Septicolysin is a bacterial protein, and the chain used here may represent one domain of it. The site in question was a largely helical surface, where arginines, glutamines and acidic residues lay among scattered hydrophobic side chains.

Target sequence: MKLAEALLLRSEYQTQLESLEERISSNLKIQEGDTPTEDPKELLQRAEALSGELCTLVQRINRTNHALTLEGGETLSDALARRDMLRTRRQMLSRLIQTANQRDYRLTHSEVRMVLTLDLGALQREMDRLSKEFRELDTRIQGLNWTCDLLD

Starting minibinder, 74 residues: SLEDMSADEQLKLLQKAARKATRRTRKEVLKLGKEIKKDIKKNGGGSEDNKKILKTIDLVMQDVEDDLYSDIFQ

Modelled complex:
Amino acid sequence: MKLAEALLLRSEYQTQLESLEERISSNLKIQEGDTPTEDPKELLQRAEALSGELCTLVQRINRTNHALTLEGGETLSDALARRDMLRTRRQMLSRLIQTANQRDYRLTHSEVRMVLTLDLGALQREMDRLSKEFRELDTRIQGLNWTCDLLD
Amino acid sequence: SLEDMSADEQLKLLQKAARKATRRTRKEVLKLGKEIKKDIKKNGGGSEDNKKILKTIDLVMQDVEDDLYSDIFQ
Repeated sequence: MKLAEALLLRSEYQTQLESLEERISSNLKIQEGDTPTEDPKELLQRAEALSGELCTLVQRINRTNHALTLEGGETLSDALARRDMLRTRRQMLSRLIQTANQRDYRLTHSEVRMVLTLDLGALQREMDRLSKEFRELDTRIQGLNWTCDLLD
Repeated sequence: SLEDMSADEQLKLLQKAARKATRRTRKEVLKLGKEIKKDIKKNGGGSEDNKKILKTIDLVMQDVEDDLYSDIFQ
């Protein structure tokens, strides 16, 4: 299967585990004399089996990310880390800009004036620069995800 | 109810929901953001204050969309 298909399958397995946990929780405690809607022992066995499959899938994804390289020789694993940090930095600036835009309407009749200590325009420009760099790197990563096979 | 809230209160609700969002709830937070934008535009989306709030909502929703994407593709 392609690496991108493996990533989608991983996401589906994680969703199925979340569902199984909710179904076990709903059947974990019942009123004396009642029967559970679903057998929690069976659900738990299914969750254990699915966890094993997910572990194997994650290990294969990790091996593939370490083996593949982008143009220029950077591993896919290193490129993923760099892209994720670009996202983290952009989201931090996004939250700072959201804070700067927030009106403090609860300080009615206050003599206190609030001023910015950082240049908001500079924060917005750096966020835009990080967004562009993220998109350019992510395009290369997605190219590998869809063209490369998942390793054994 | 959203109709009982000011645009500022709606933004704060969305920001709180976005910070607490999990893998399961991110799509619901995006739905909430779309409803809030629609309500603000209906009730005076031309004001300068509301334009700033709408832009801030777009930042919040972009952050949630990034997290949703990362949940799938890493």

Nothing was measured at the bench; every structure and every effect on binding was a model's prediction. In each round, a script mutated the parent sequence, meaning the best design up to that point.

## Round 1: F73→N

With the parent sequence as the baseline, F73→N left predicted affinity about unchanged. The starting binder had no reliable placement on the target, so there were no earlier contacts to compare. In the variant, N73, at the end of the binder's third helix, hydrogen-bonded to target Q142 and, through its backbone, to target R83. These bonds brought no clear advantage, and F73 stayed.

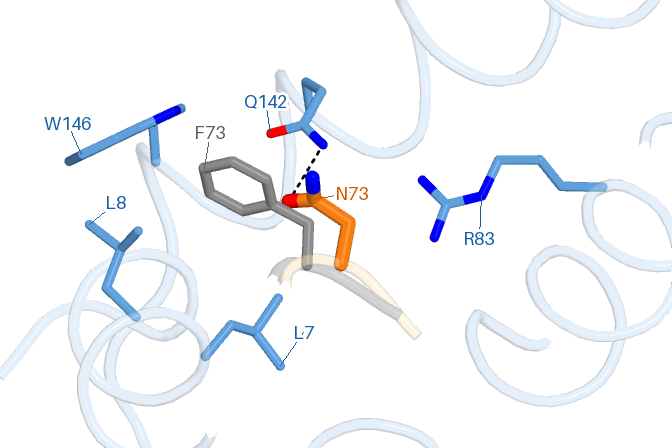
F73→N beside target L7, L8, R83, Q142 and W146, with the old side chain in gray, the new one in orange and target residues in blue. Throughout, dashed lines are the polar contacts of just the one model drawn; the text goes by what most predictions agree on, which may be fewer bonds.

## Round 2: D67→E and I72→A

After D67→E and I72→A, the binder was predicted to hold the target more loosely than the parent sequence did. One mutation lengthened an acidic side chain in the third helix, and the other trimmed a hydrophobic one. Neither design docked convincingly, so contacts offered no explanation, and the effects could not be separated. Both mutations were dropped.

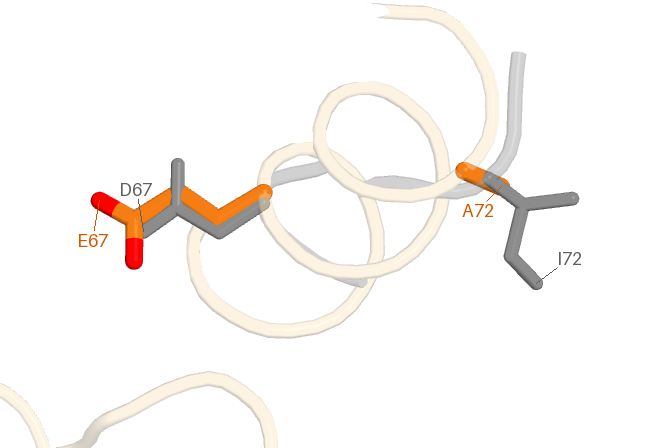
D67→E and I72→A, with the old binder superimposed on the new pose and no target residue near enough to be drawn.

## Round 3: T56→N

The computed ranking placed T56→N above the parent sequence. The binder now had a defined position, in which N56 of the third helix lay against target Q98 and hydrogen-bonded to its backbone and to target N101. Asparagine reaches farther than threonine, and its amide both donates and accepts hydrogen bonds, which probably suited this polar patch. The mutation was carried forward.

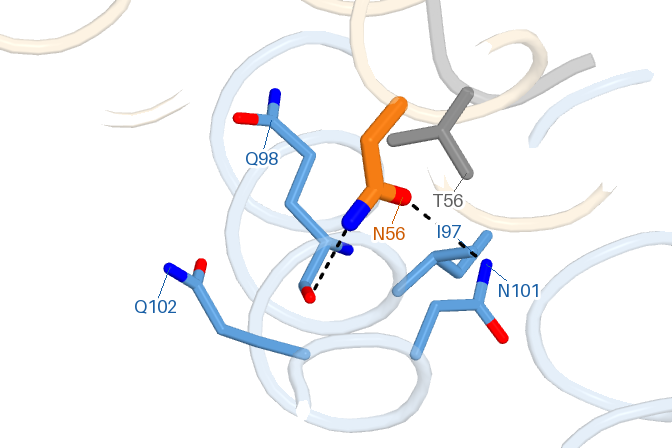
T56→N with target I97, Q98, N101 and Q102.

## Round 4: L59→A

Under L59→A, predicted affinity fell sharply. One helical turn beyond N56, the binder's L59 had nestled against target I97, Q98 and M127; with alanine, the model could no longer place the binder reliably. A methyl group presumably could not cover the hydrophobic patch that leucine had filled. L59 was retained.

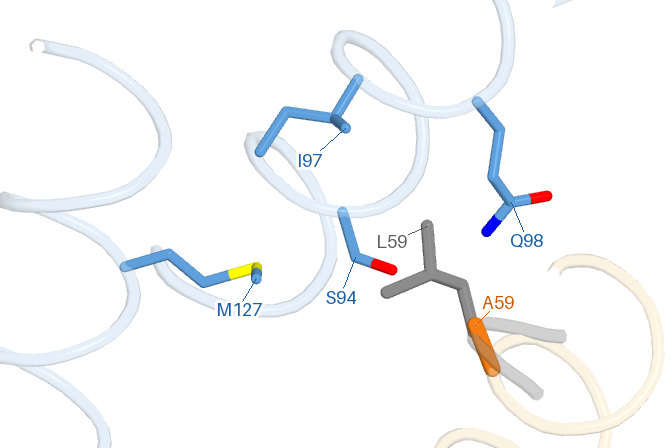
L59→A with target S94, I97, Q98 and M127.

## Round 5: Q15→S

Following Q15→S, the modelled complex was much less stable. From the binder's first helix, Q15 had hydrogen-bonded to target Q98 and Q102, whereas the serine variant had no well-defined binding mode. Serine is also polar, but its hydroxyl sits close to the backbone and probably could not stand in for the longer amide. The mutation was discarded.

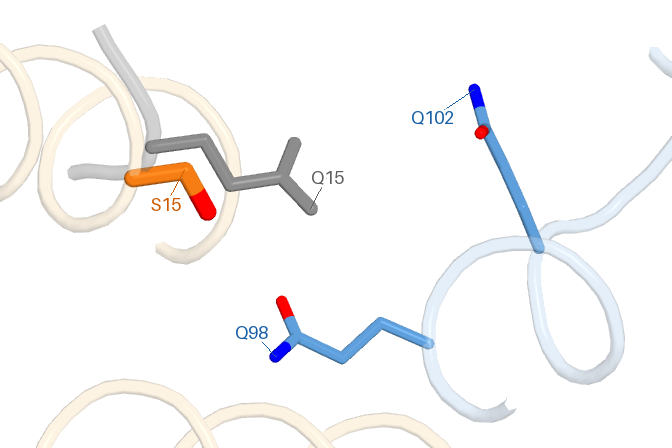
Q15→S with target Q98 and Q102.

## Round 6: K52→L and I53→T

Relative to the parent sequence, K52→L and I53→T together raised predicted affinity. Both lay in the third helix. The binder's K52 had only grazed target N101, and leucine rested against it; position 53 made no lasting target contact with either residue. Farther along, binder D67 gained a salt bridge to target R87, and binder S70 settled against the same arginine. The helix may have seated better as a whole, but neither mutation could be credited alone. Both were kept.

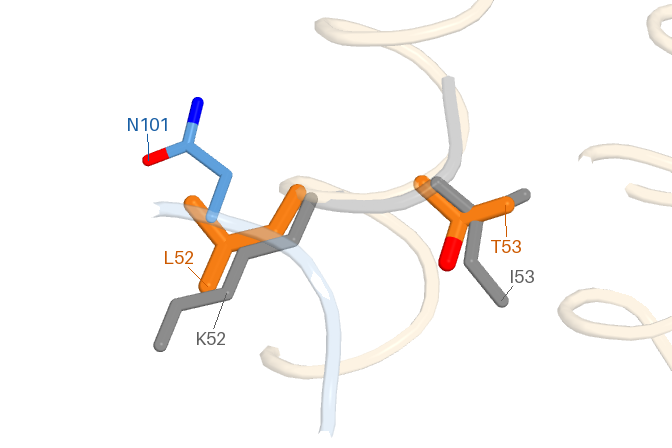
K52→L and I53→T with target N101.

## Round 7: Q15→A and N56→S

After Q15→A and N56→S, the binder's predicted grip was far looser than that of the parent sequence. Binder Q15 had hydrogen-bonded to target Q98, and binder N56 to the Q98 backbone and target N101. With both amides replaced by shorter side chains, the docking became uncertain. Losing Q15 had already been costly in round 5, so the contribution of N56→S remained unknown. Neither mutation was adopted.

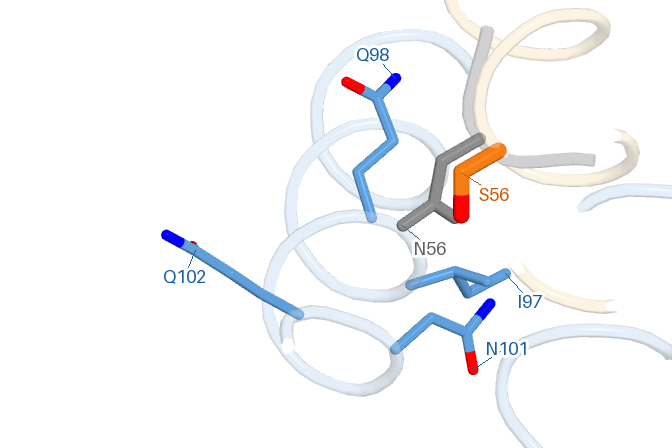
N56→S with target I97, Q98, N101 and Q102.

## Round 8: F73→L

The prediction for F73→L put it below the parent sequence. Binder F73 had leaned on target L8 while its backbone hydrogen-bonded to target R83. Leucine merely brushed target L7, R10, R83 and Q142. Binder S70 also lost its contact with target R87, and binder I72 its backbone bond to target R10, although binder D8 gained a hydrogen bond to target Y105. In this now well-placed binder, the broad ring seemed to secure the helix end better than leucine did. F73 remained.

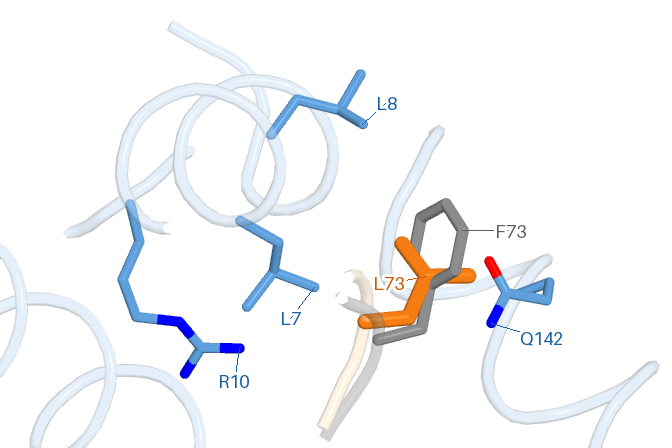
F73→L with target L7, L8, R10 and Q142.

## Round 9: Q15→L

Under Q15→L, computed affinity dropped steeply. Binder Q15 had hydrogen-bonded to target Q98, and the leucine variant found no dependable position. Leucine offers comparable bulk but no polar group. Taken with the serine result, this suggested that the position needed both reach and hydrogen bonding. Q15 was retained.

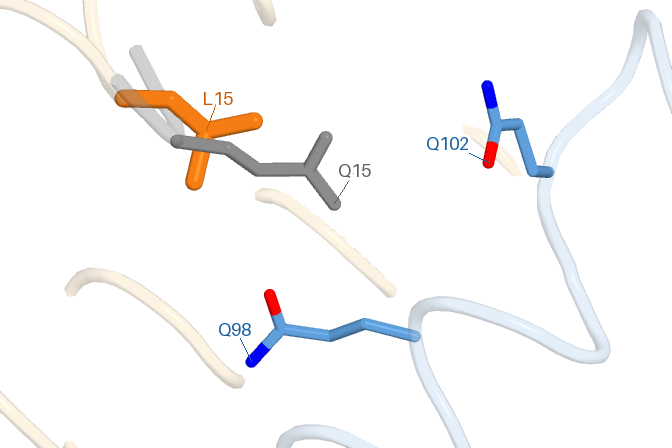
Q15→L with target Q98 and Q102.

## Round 10: F73→H

Following F73→H, the complex was predicted to be less stable. The binder's histidine preserved the backbone hydrogen bond to target R83 but lost phenylalanine's packing against target L8. A backbone bond to target R10 now came from binder Q74 instead of I72. A smaller, more polar ring was probably a poorer partner for the target's leucine, and the mutation was set aside.

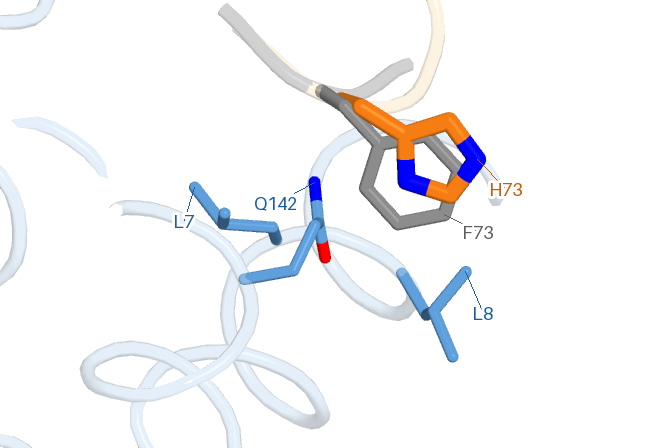
F73→H with target L7, L8 and Q142.

## Round 11: D8→N

Against the parent baseline, D8→N lowered predicted affinity. In the binder's first helix, D8 had formed a salt bridge with target R103; the neutral asparagine lay against target Y105 instead. At the far end of the interface, binder Q74 gained a backbone bond to target R83, but binder D67 and S70 lost their contacts with target R87, and binder I72 its bond to target R10. Removing the charge may have shifted the whole binder. D8 stayed.

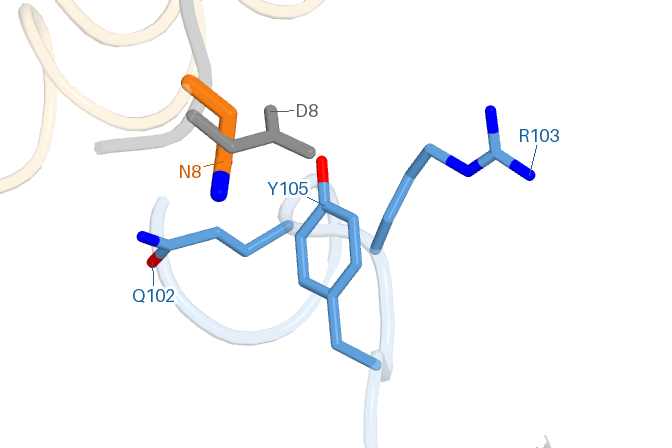
D8→N with target Q102, R103 and Y105.

## Round 12: D67→F

After D67→F, the binder was expected to hold on much more weakly than the parent sequence. Binder D67 had made a salt bridge with target R87 and a hydrogen bond with target Q91. Phenylalanine could supply neither, and no reliable docking emerged. A compact carboxylate apparently suited this charged, polar spot far better than a bulky ring. The mutation was rejected.

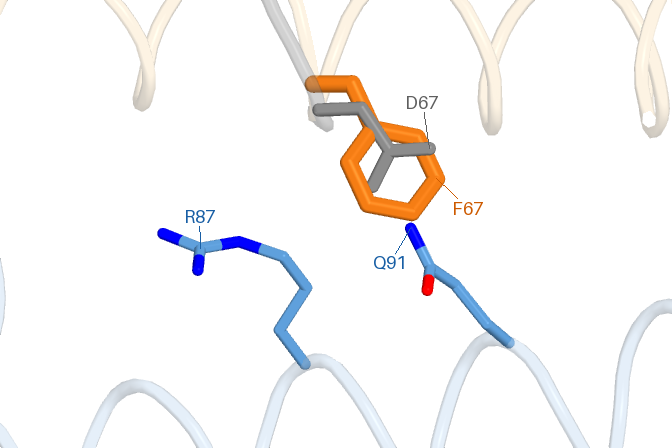
D67→F with target R87 and Q91.

## Round 13: S70→L

Modelling ranked S70→L ahead of the parent sequence. Binder S70 had touched target R87 and hydrogen-bonded to it. Leucine gave up that bond but packed against target R83, R87 and F134. Binder Q74 also gained a backbone bond to target R10, while binder D66 lost its packing against R87. Arginine's charged tip sits on a hydrocarbon stem, and these stems, together with F134, probably offered leucine a nonpolar seat. The mutation entered the parent sequence.

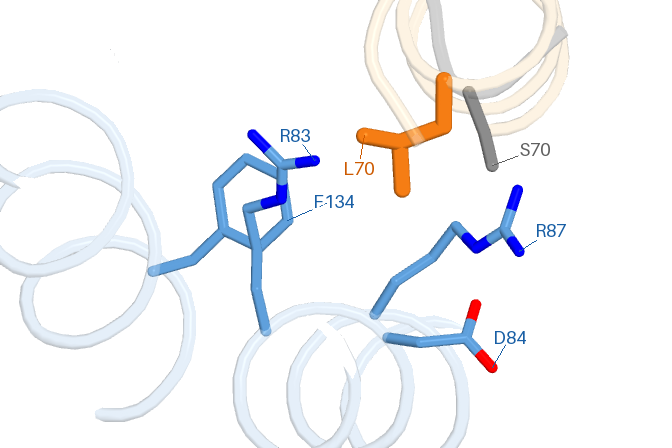
S70→L with target R83, D84, R87 and F134.

## Round 14: D63→N

Under D63→N, predicted affinity held roughly steady. In the middle of the binder's third helix, both residues lay against target Q91, bonded to it through their backbone and hydrogen-bonded to target S94. Elsewhere, binder D66 and Q74 gained contacts with target R87 and L80, respectively, and binder I72 lost its packing on target S11. Shape and hydrogen bonding appeared to matter more than charge at position 63. With no clear gain, D63 was kept.

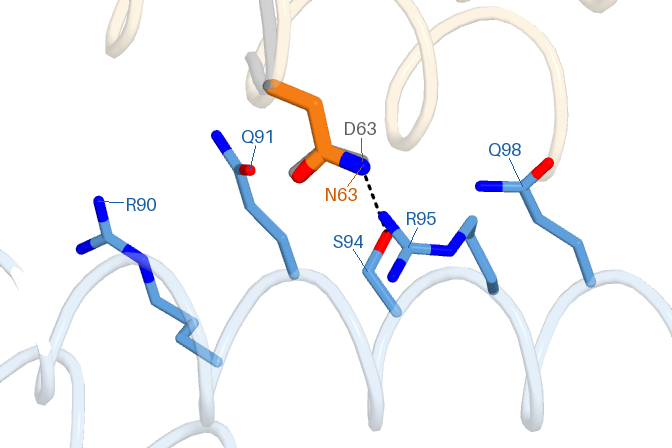
D63→N with target R90, Q91, S94, R95 and Q98.

## Round 15: L52→I

Following L52→I, the modelled complex was about equally stable. Binder L52 made only glancing contact with target N101 in this parent, and isoleucine sat more closely against it. Binder R23 traded its bonds to target S11 for one to the backbone of target Q14, binder R24 gained a salt bridge to target E18, and binder Q74 bonded to the backbone of target L80. These changes brought no net benefit, suggesting that either isomer fitted. L52 remained.

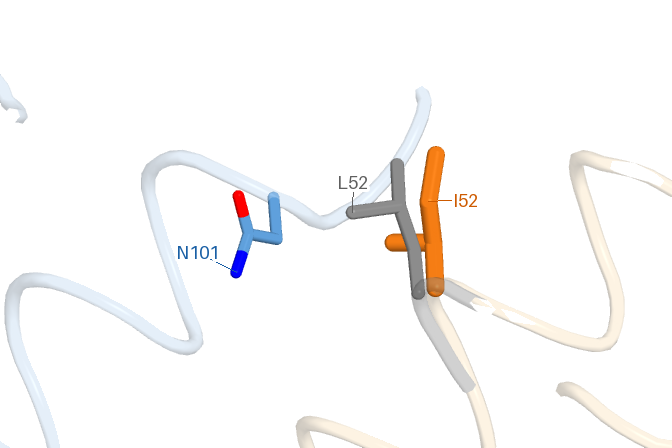
L52→I with target N101.

## Round 16: I72→L

Compared with the parent sequence, I72→L reduced predicted affinity. Binder I72 had packed against target S11 and hydrogen-bonded through its backbone to target R10. Leucine only skimmed target L7, L8, R10 and S11, though binder D66 regained its packing on target R87. Isoleucine branches closer to the backbone, and that shape probably fitted this spot better. I72 was retained.

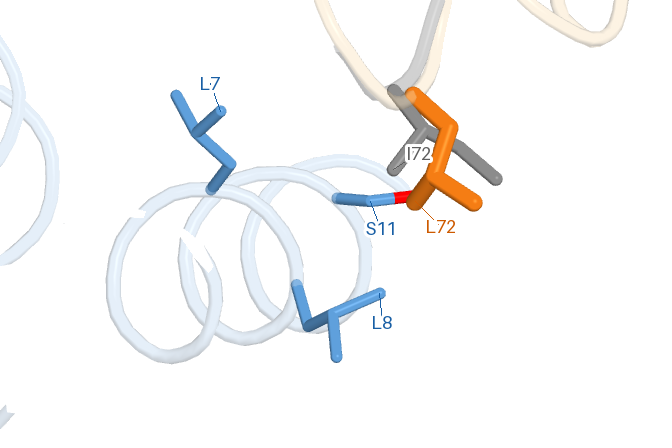
I72→L with target L7, L8 and S11.

## The resulting binder

The best design was that of round 13, carrying K52→L, I53→T, T56→N and S70→L. It was predicted to bind far better than the starting design, with a confidently modelled interface.

Final sequence: SLEDMSADEQLKLLQKAARKATRRTRKEVLKLGKEIKKDIKKNGGGSEDNKLTLKNIDLVMQDVEDDLYLDIFQ

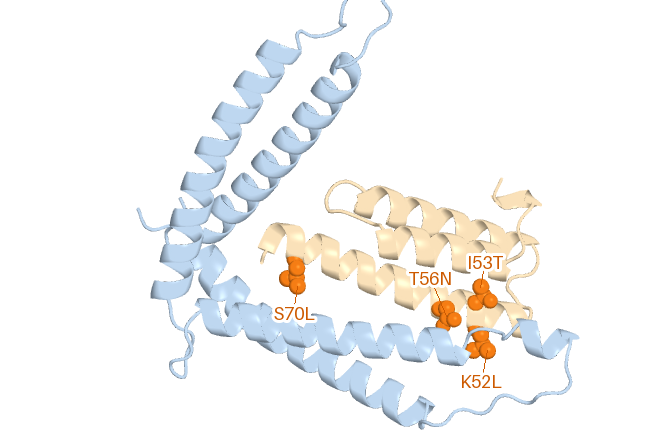
The whole final complex, with the target in pale blue, the binder in pale orange and side chains that differ from the start as orange spheres.

## What the target asked of a binder

The predictions favored a long binder helix that matched polar and hydrophobic patches in turn. They preferred an amide at binder position 56 for target Q98 and N101, leucine at 59 for target I97 and M127, and aspartate at 67 for target R87 and Q91. Toward the helix end, they favored leucine at 70 against target R83, R87 and F134, isoleucine at 72 against target S11, and phenylalanine at 73 against target L7 and L8. Position 63 accepted aspartate or asparagine, and position 52 leucine or isoleucine.

From the binder's first helix, the predictions strongly favored glutamine at 15, facing target Q98 and Q102. They also preferred aspartate to asparagine at 8, although its salt bridge was not among the final contacts. Other binder residues contributed to the modelled interface without being varied: L11 met target Q102, R23 and R24 met target E18, D66 paired with target R90, and Y69 bonded to target D138 and Q142.

The predictions weighed most heavily against shortening binder Q15 or making it nonpolar, shrinking L59, and putting an aromatic ring in place of D67. They also disfavored leucine at 72 and leucine or histidine at 73, where staying hydrophobic or keeping a ring was not enough.